# Shaping a minibinder against a hydrogenase maturation protease

Our target is a bacterial hydrogenase maturation protease: MMKTLILGYGNTLRKDDGLGVTAIEALSATALPADVEVLSRHQLSPELSARLSQVKQAIFIDVTLIANGELLGRIKTRELHPRTTQPSGITHHFDPETLLAMAETLYGHAPQATLFSVTANDFGLGEGLSPEVTRALPVLIERIKEYLFALPQN

Our starting binder has 89 residues: RRERRREARRIVGEIEPLLRRFLRERTPEAFKRFAREAKRLLSGDPRLQRAFLRMFTAFARLGRVPGPRERKREARRILREMLELYERQ

Co-folded model of the target and the binder:
């Protein structure tokens, strides 16, 4: 019985935009419950909606642009809901809310979903996370794992 | 290749009546029905299905376009864009 999908996404060739993928690599190196699957992607794609429709919970991992008054490397969490917030037209880059809406509409089920994100501002060409984002990573992994152990069993 | 393009146009033409039915009702339930039926018709062509999914937000927002003439024009534009997206894949 698959209960949880953890999905980290981003472009590892764009510095801090590689956080989501890097977090999945780190999580994969730790002990995870048998009913947790981890997955990384360069970017979110519409086919993931079918995958999301098959789990009870989803955790998305990404970076977010630093807001006024925030420090770099700050870990944030946000509950996600199915919504179509993206503009009318061709969708080239899907956000998690749209994938959840597609899961619900096309397959009849969207998981409970949470976004874990880290504030960042370095998206230049190149590999590697900035010092602030790198320092946040172990704390991020711990918070995700604490969240996993707090989730309902059924 | 030209045969596949002809087939894609035929299938998209079958979607247009489903879309018109949705646009008469314009409820969330009607959109859900449209989306599932359209996906089913496209099940045999993964590239066309992908094009449909990339237009999902555009289809979802059609019920909010004011005026029946504007909705009809927008619906046709979305279907044309879907075919163009398919052809570029």

The binder's second helix lies against the target's helical residues T105, L106 and Y107. Its third helix reaches P46, E47 and M102, along with a loop running from S88 to F94. Every structure and outcome we discuss is a computer prediction, with no laboratory measurement behind it. Mutations are always in the binder, and the residues they touch are the target's.

## Trial 1: R36Y and K39R

Both R36 and K39 rest on L106, and K39 also packs against Y107 and hydrogen-bonds to it. The predicted binding call for this pair is a large loss. No reliable pose emerges, so we cannot say which larger side chain causes the trouble.

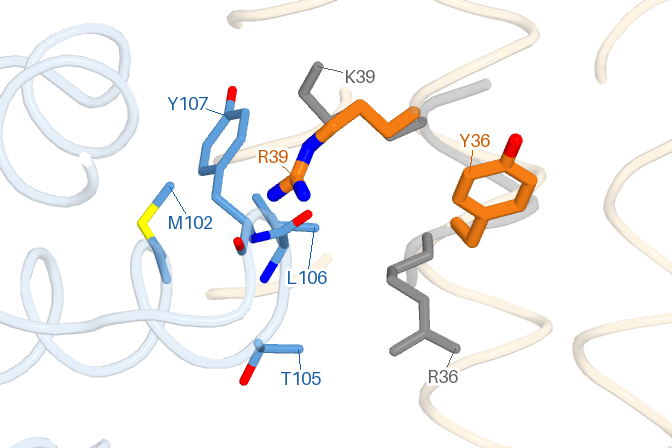
K39R and R36Y are laid onto the earlier pose near T105, L106 and Y107, with old side chains gray, new ones orange and target residues blue. Throughout, dashed lines are the polar contacts of just the one model drawn; only those that persist from model to model count as bonds in the text.

## Trial 2: L53N and L85F

L53 sits against P46 and M102, while L85 only grazes I90. When you put these mutations in, predicted affinity falls sharply. The binder has no convincing placement. Polar asparagine probably suits that greasy patch poorly, though L85F may contribute.

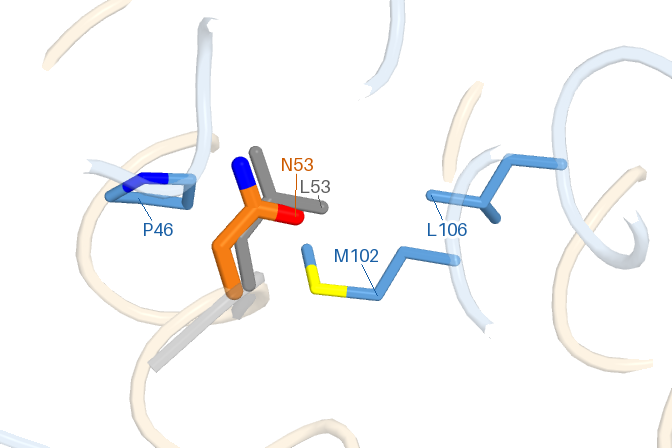
L53N is laid onto the earlier pose beside P46, M102 and L106.

## Trial 3: R54H and R77Q

R54 packs against P46 and F94 and hydrogen-bonds to the backbone of T91 and H92. R77 brushes S88. Compared with the running best, this binder shows a large loss of predicted affinity. The pose is uncertain, but histidine may lack arginine's reach toward the loop.

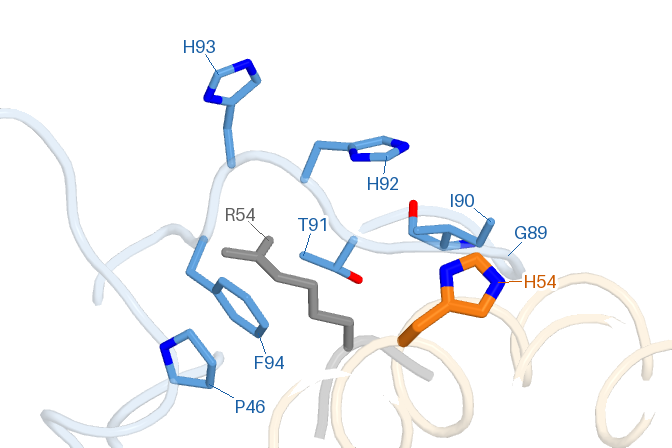
R54H is laid onto the earlier pose near P46, T91, H92 and F94.

## Trial 4: R36Y and E74V

R36 leans on L106, and E74 scarcely meets S88. With these installed, the binder is predicted to be far inferior. Again there is no dependable pose. R36Y has now fared badly with two different partners, which casts suspicion on the tyrosine.

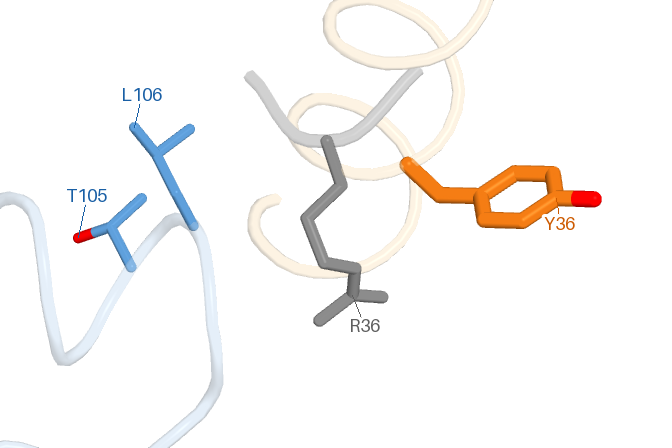
R36Y is laid onto the earlier pose beside T105 and L106.

## Trial 5: M55T and A58Y

M55 covers G89 and I90, and A58 sits against G89. The computed call is a heavy loss. We get no trustworthy placement. Threonine may offer too little surface, or tyrosine may crowd the loop.

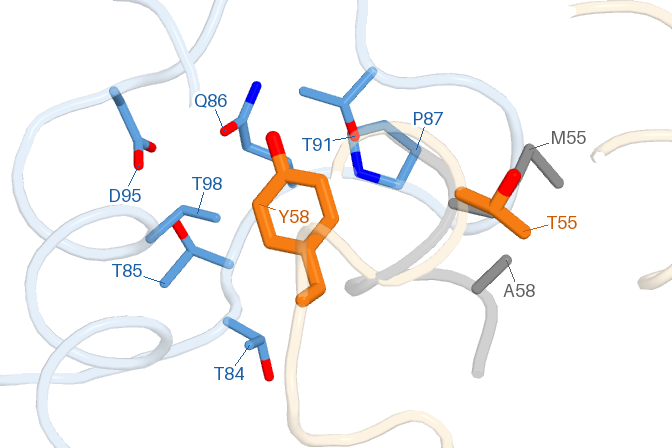
A58Y and M55T are laid onto the earlier pose near Q86, P87 and T91.

## Trial 6: P28L and F56W

P28 has no lasting contact, while F56 nestles against M102, T105 and L106. Put these in, and predicted affinity rises. We carry both forward as the new running best.

L28 now packs on T84. W56 keeps the phenylalanine's partners, adds T84 and hydrogen-bonds to its backbone. Tryptophan offers a broader ring and an NH donor, which plausibly helps, although we cannot divide the credit between the mutations.

The pose also shifts. F31 moves from T105 to T84, R36 moves from L106 to T105, and R50 adds packing against its salt-bridge partner E47. R54 gives up its backbone-to-backbone bond with T91.

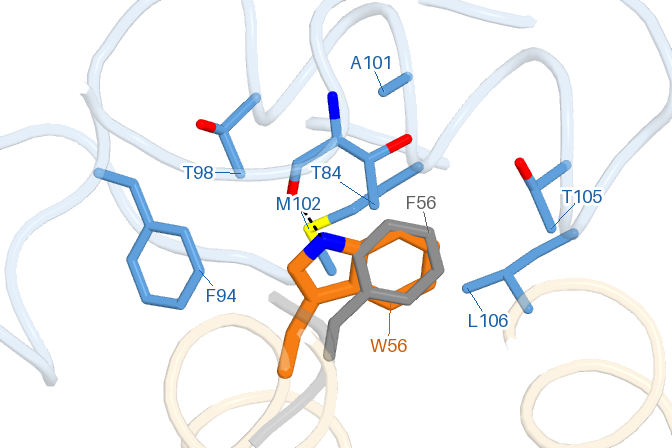
F56W is shown with T84, M102, T105 and L106.

## Trial 7: A60E and R61A

A60 lightly touches T84 and T85, and R61 now hydrogen-bonds to the backbone of S88. Against the running best, this variant shows a steep drop in predicted affinity. No firm pose results. Alanine cannot make arginine's side-chain bonds, and glutamate may fit badly so near the loop.

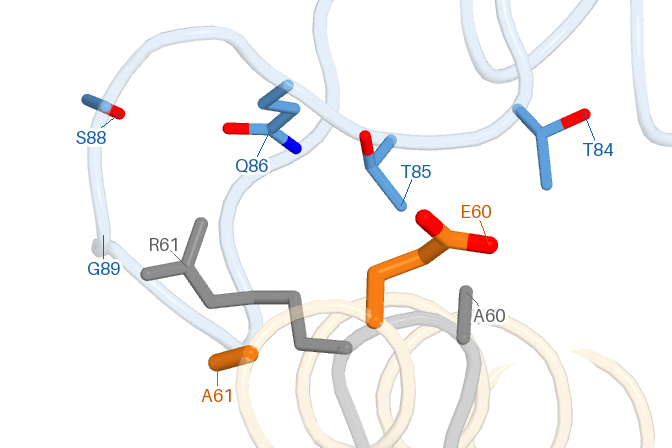
R61A and A60E are laid onto the earlier pose near T84, T85 and S88.

## Trial 8: F31Q and A58S

F31 rests on T84, and A58 just reaches T91. With this pair installed, we expect a much weaker binder. Its placement is unresolved. Both mutations add polarity, and losing the ring beside T84 seems the likelier cost.

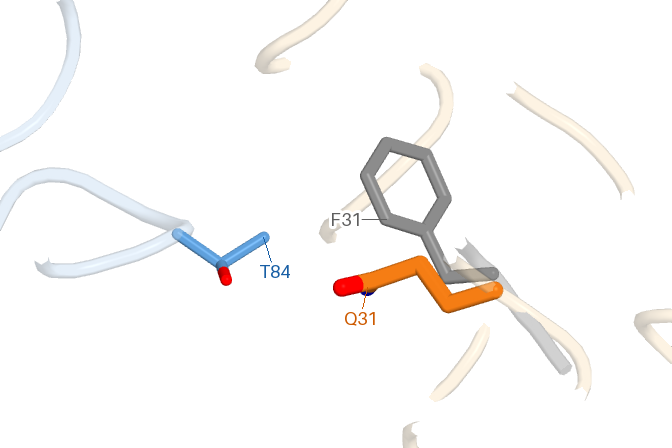
F31Q is laid onto the earlier pose beside T84.

## Trial 9: L53M and L85S

L53 still contacts P46 and M102, while L85 has no stable partner. The predicted call is a large loss. The binder adopts a different pose, with M53 against E142 and S85 still making no steady contact. Perhaps the original patch prefers leucine's branched shape, or L85 supports the binder's own fold.

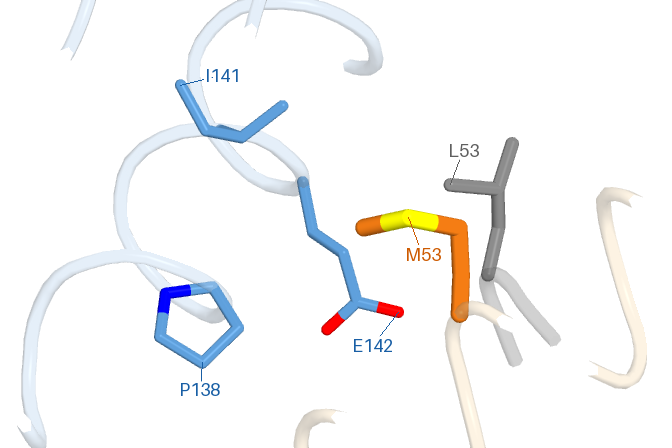
L53M is shown near P138, I141 and E142, with the old binder laid onto the new pose.

## Trial 10: L28V and E81Y

L28 packs on T84, and E81 hydrogen-bonds to H92. When you make these changes, computed affinity falls a long way. There is no credible pose to inspect. Valine may be too short, and tyrosine may not reproduce glutamate's bond.

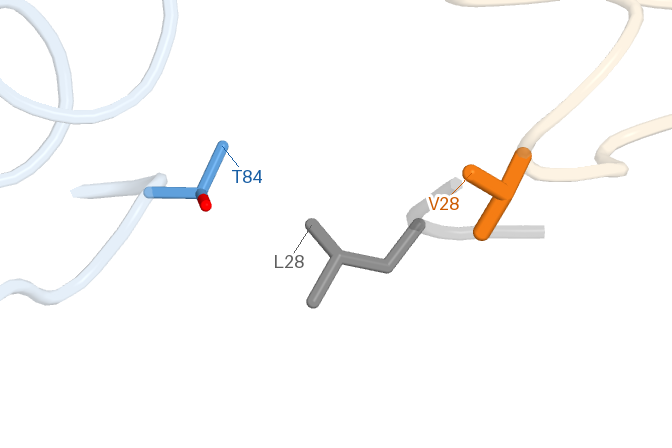
L28V is laid onto the earlier pose beside T84.

## Trial 11: L28K and E81S

We start from the same contacts, L28 with T84 and E81 with H92. Relative to the running best, this binder shows a loss of predicted affinity. Neither new residue holds a steady contact, and W56 stops packing on T84. Leucine may help organize that corner, but the lost H92 bond could matter too.

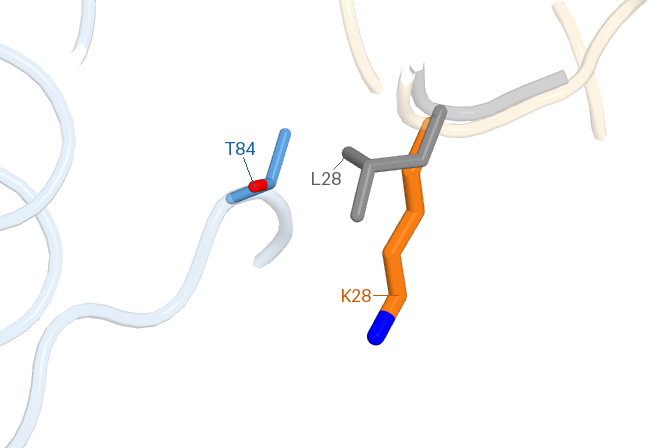
L28K is shown beside T84.

## Trial 12: L53M and R54W

Both L53 and R54 touch P46, and L53 also meets M102. With these installed, the binder is modelled as far inferior. No clear pose survives. L53M is a repeat suspect, though bulky tryptophan could also crowd P46.

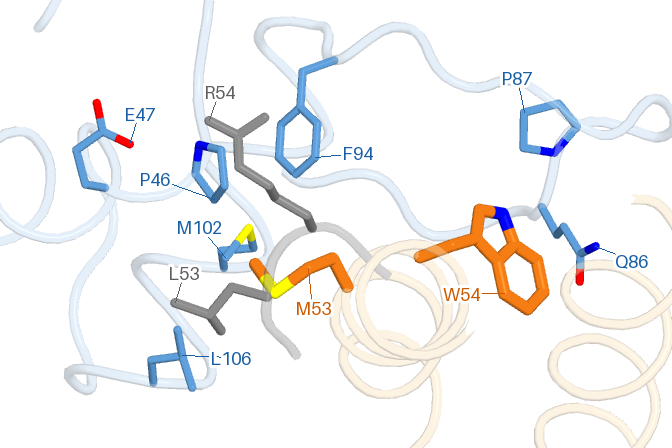
L53M and R54W are shown near P46, E47, F94 and M102.

## Trial 13: K39A and R64E

K39 now packs on L106 and Y107 without its original hydrogen bond, and R64 skims T85. The predicted call is essentially no change, so the running best stands. A39 only grazes L106, and E64 has no steady contact. Apparently neither original side chain contributes much in this pose.

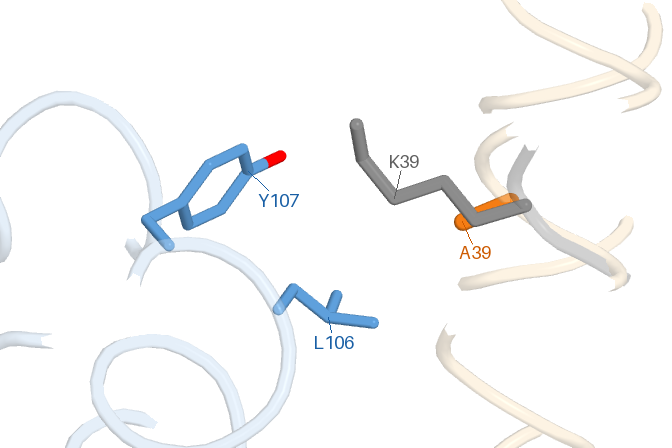
K39A is shown with L106 and Y107.

## Trial 14: K39H and R64K

Again, K39 lies on L106 and Y107, with R64 at the edge of T85. Put these in, and predicted affinity rises, so both join the running best. H39 keeps the packing and hydrogen-bonds to Y107, while K64 makes no lasting contact. Histidine's rigid, polar ring may supply a bond that neither lysine nor alanine holds in this pose, though its effect is not isolated.

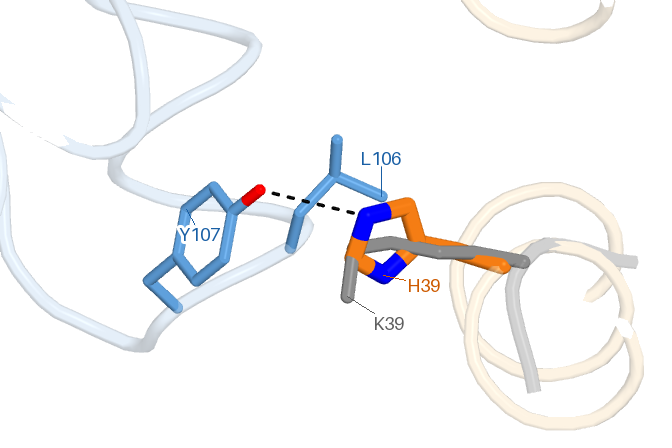
K39H is shown with L106 and Y107.

## Trial 15: L53K and A60E

L53 lies on P46 and M102, and A60 sits at the fringe of T84 and T85. Compared with the running best, this variant loses a great deal of predicted affinity. The pose is indeterminate. A charge probably suits the nonpolar patch poorly, but A60E has also appeared in an earlier loss.

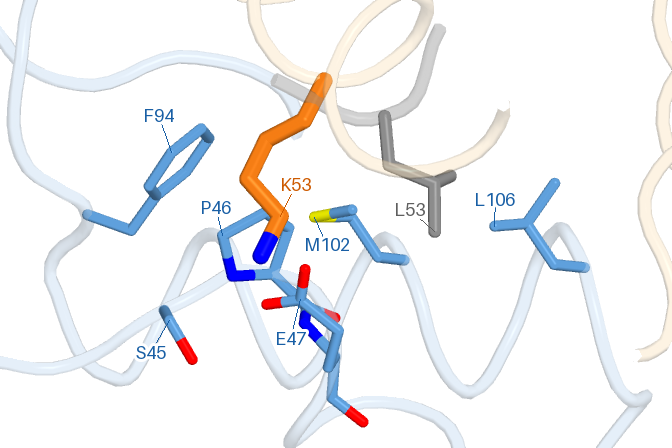
L53K is laid onto the earlier pose near P46, F94 and M102.

## Trial 16: F31Y and R36H

F31 contacts T84, and R36 contacts T105. With these installed, the binder is expected to be much weaker. Y31 still packs on T84, H36 moves to L106, and W56 adds A101. These contacts do not explain the drop, although every ring tried at 36 has accompanied a loss.

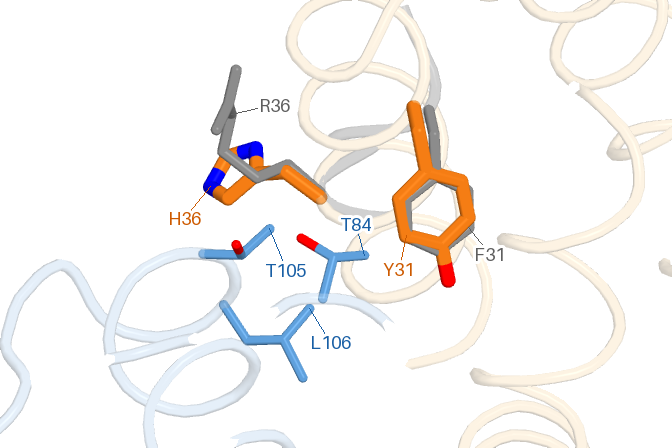
R36H and F31Y are shown with T84, T105 and L106.

## Trial 17: F31L and K32A

F31 rests on T84, and K32 on T105. The computed call is a large loss. L31 has no steady contact, and A32 hardly reaches T105. The binder's R26 picks up a hydrogen bond to Q86, and L28 gains T85 and Q86. However, W56 loses both its packing and its bond at T84, and the R50 salt bridge to E47 breaks. The smaller side chains may let the binder slip off its anchors.

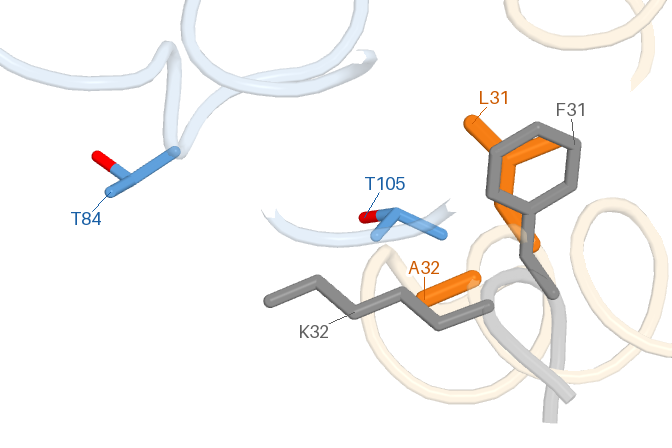
K32A and F31L are shown with T84 and T105.

## What this target wants

The overall best comes from trial 14 and carries P28L, K39H, F56W and R64K. It is predicted to bind far better than the starting design, with a confidently modelled interface.

Here is its sequence: RRERRREARRIVGEIEPLLRRFLRERTLEAFKRFAREAHRLLSGDPRLQRAFLRMWTAFARLGKVPGPRERKREARRILREMLELYERQ

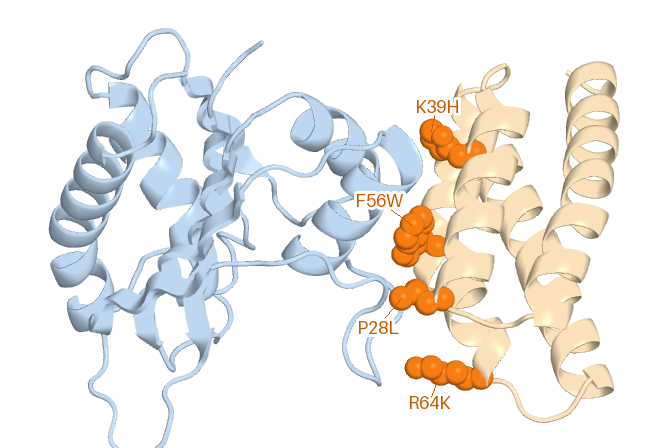
The whole final complex shows the target in pale blue and the binder in pale orange, with side chains that differ from the start as orange spheres.

The predictions favor nonpolar cover around the target's T84, supplied by the binder's L28, F31 and W56. Tryptophan at 56 bonds to the T84 backbone while spanning M102, T105 and L106. Beside it, they favor leucine at 53 against P46 and M102, since every replacement, even methionine, accompanies a large predicted loss.

Around that core, the favored design keeps the long side chains of K32 and R36 on T105, and R54 on P46. Its polar anchors are H39 bonded to Y107, R50 paired with E47, and R61 bonded to the backbone of Q86 and P87. Position 64 appears tolerant.

The predictions argue against rings at 36, glutamate at 60, replacing F31 or L53, and changing L28 together with E81. Because every mutation comes with a partner, treat each single-position preference as an inference.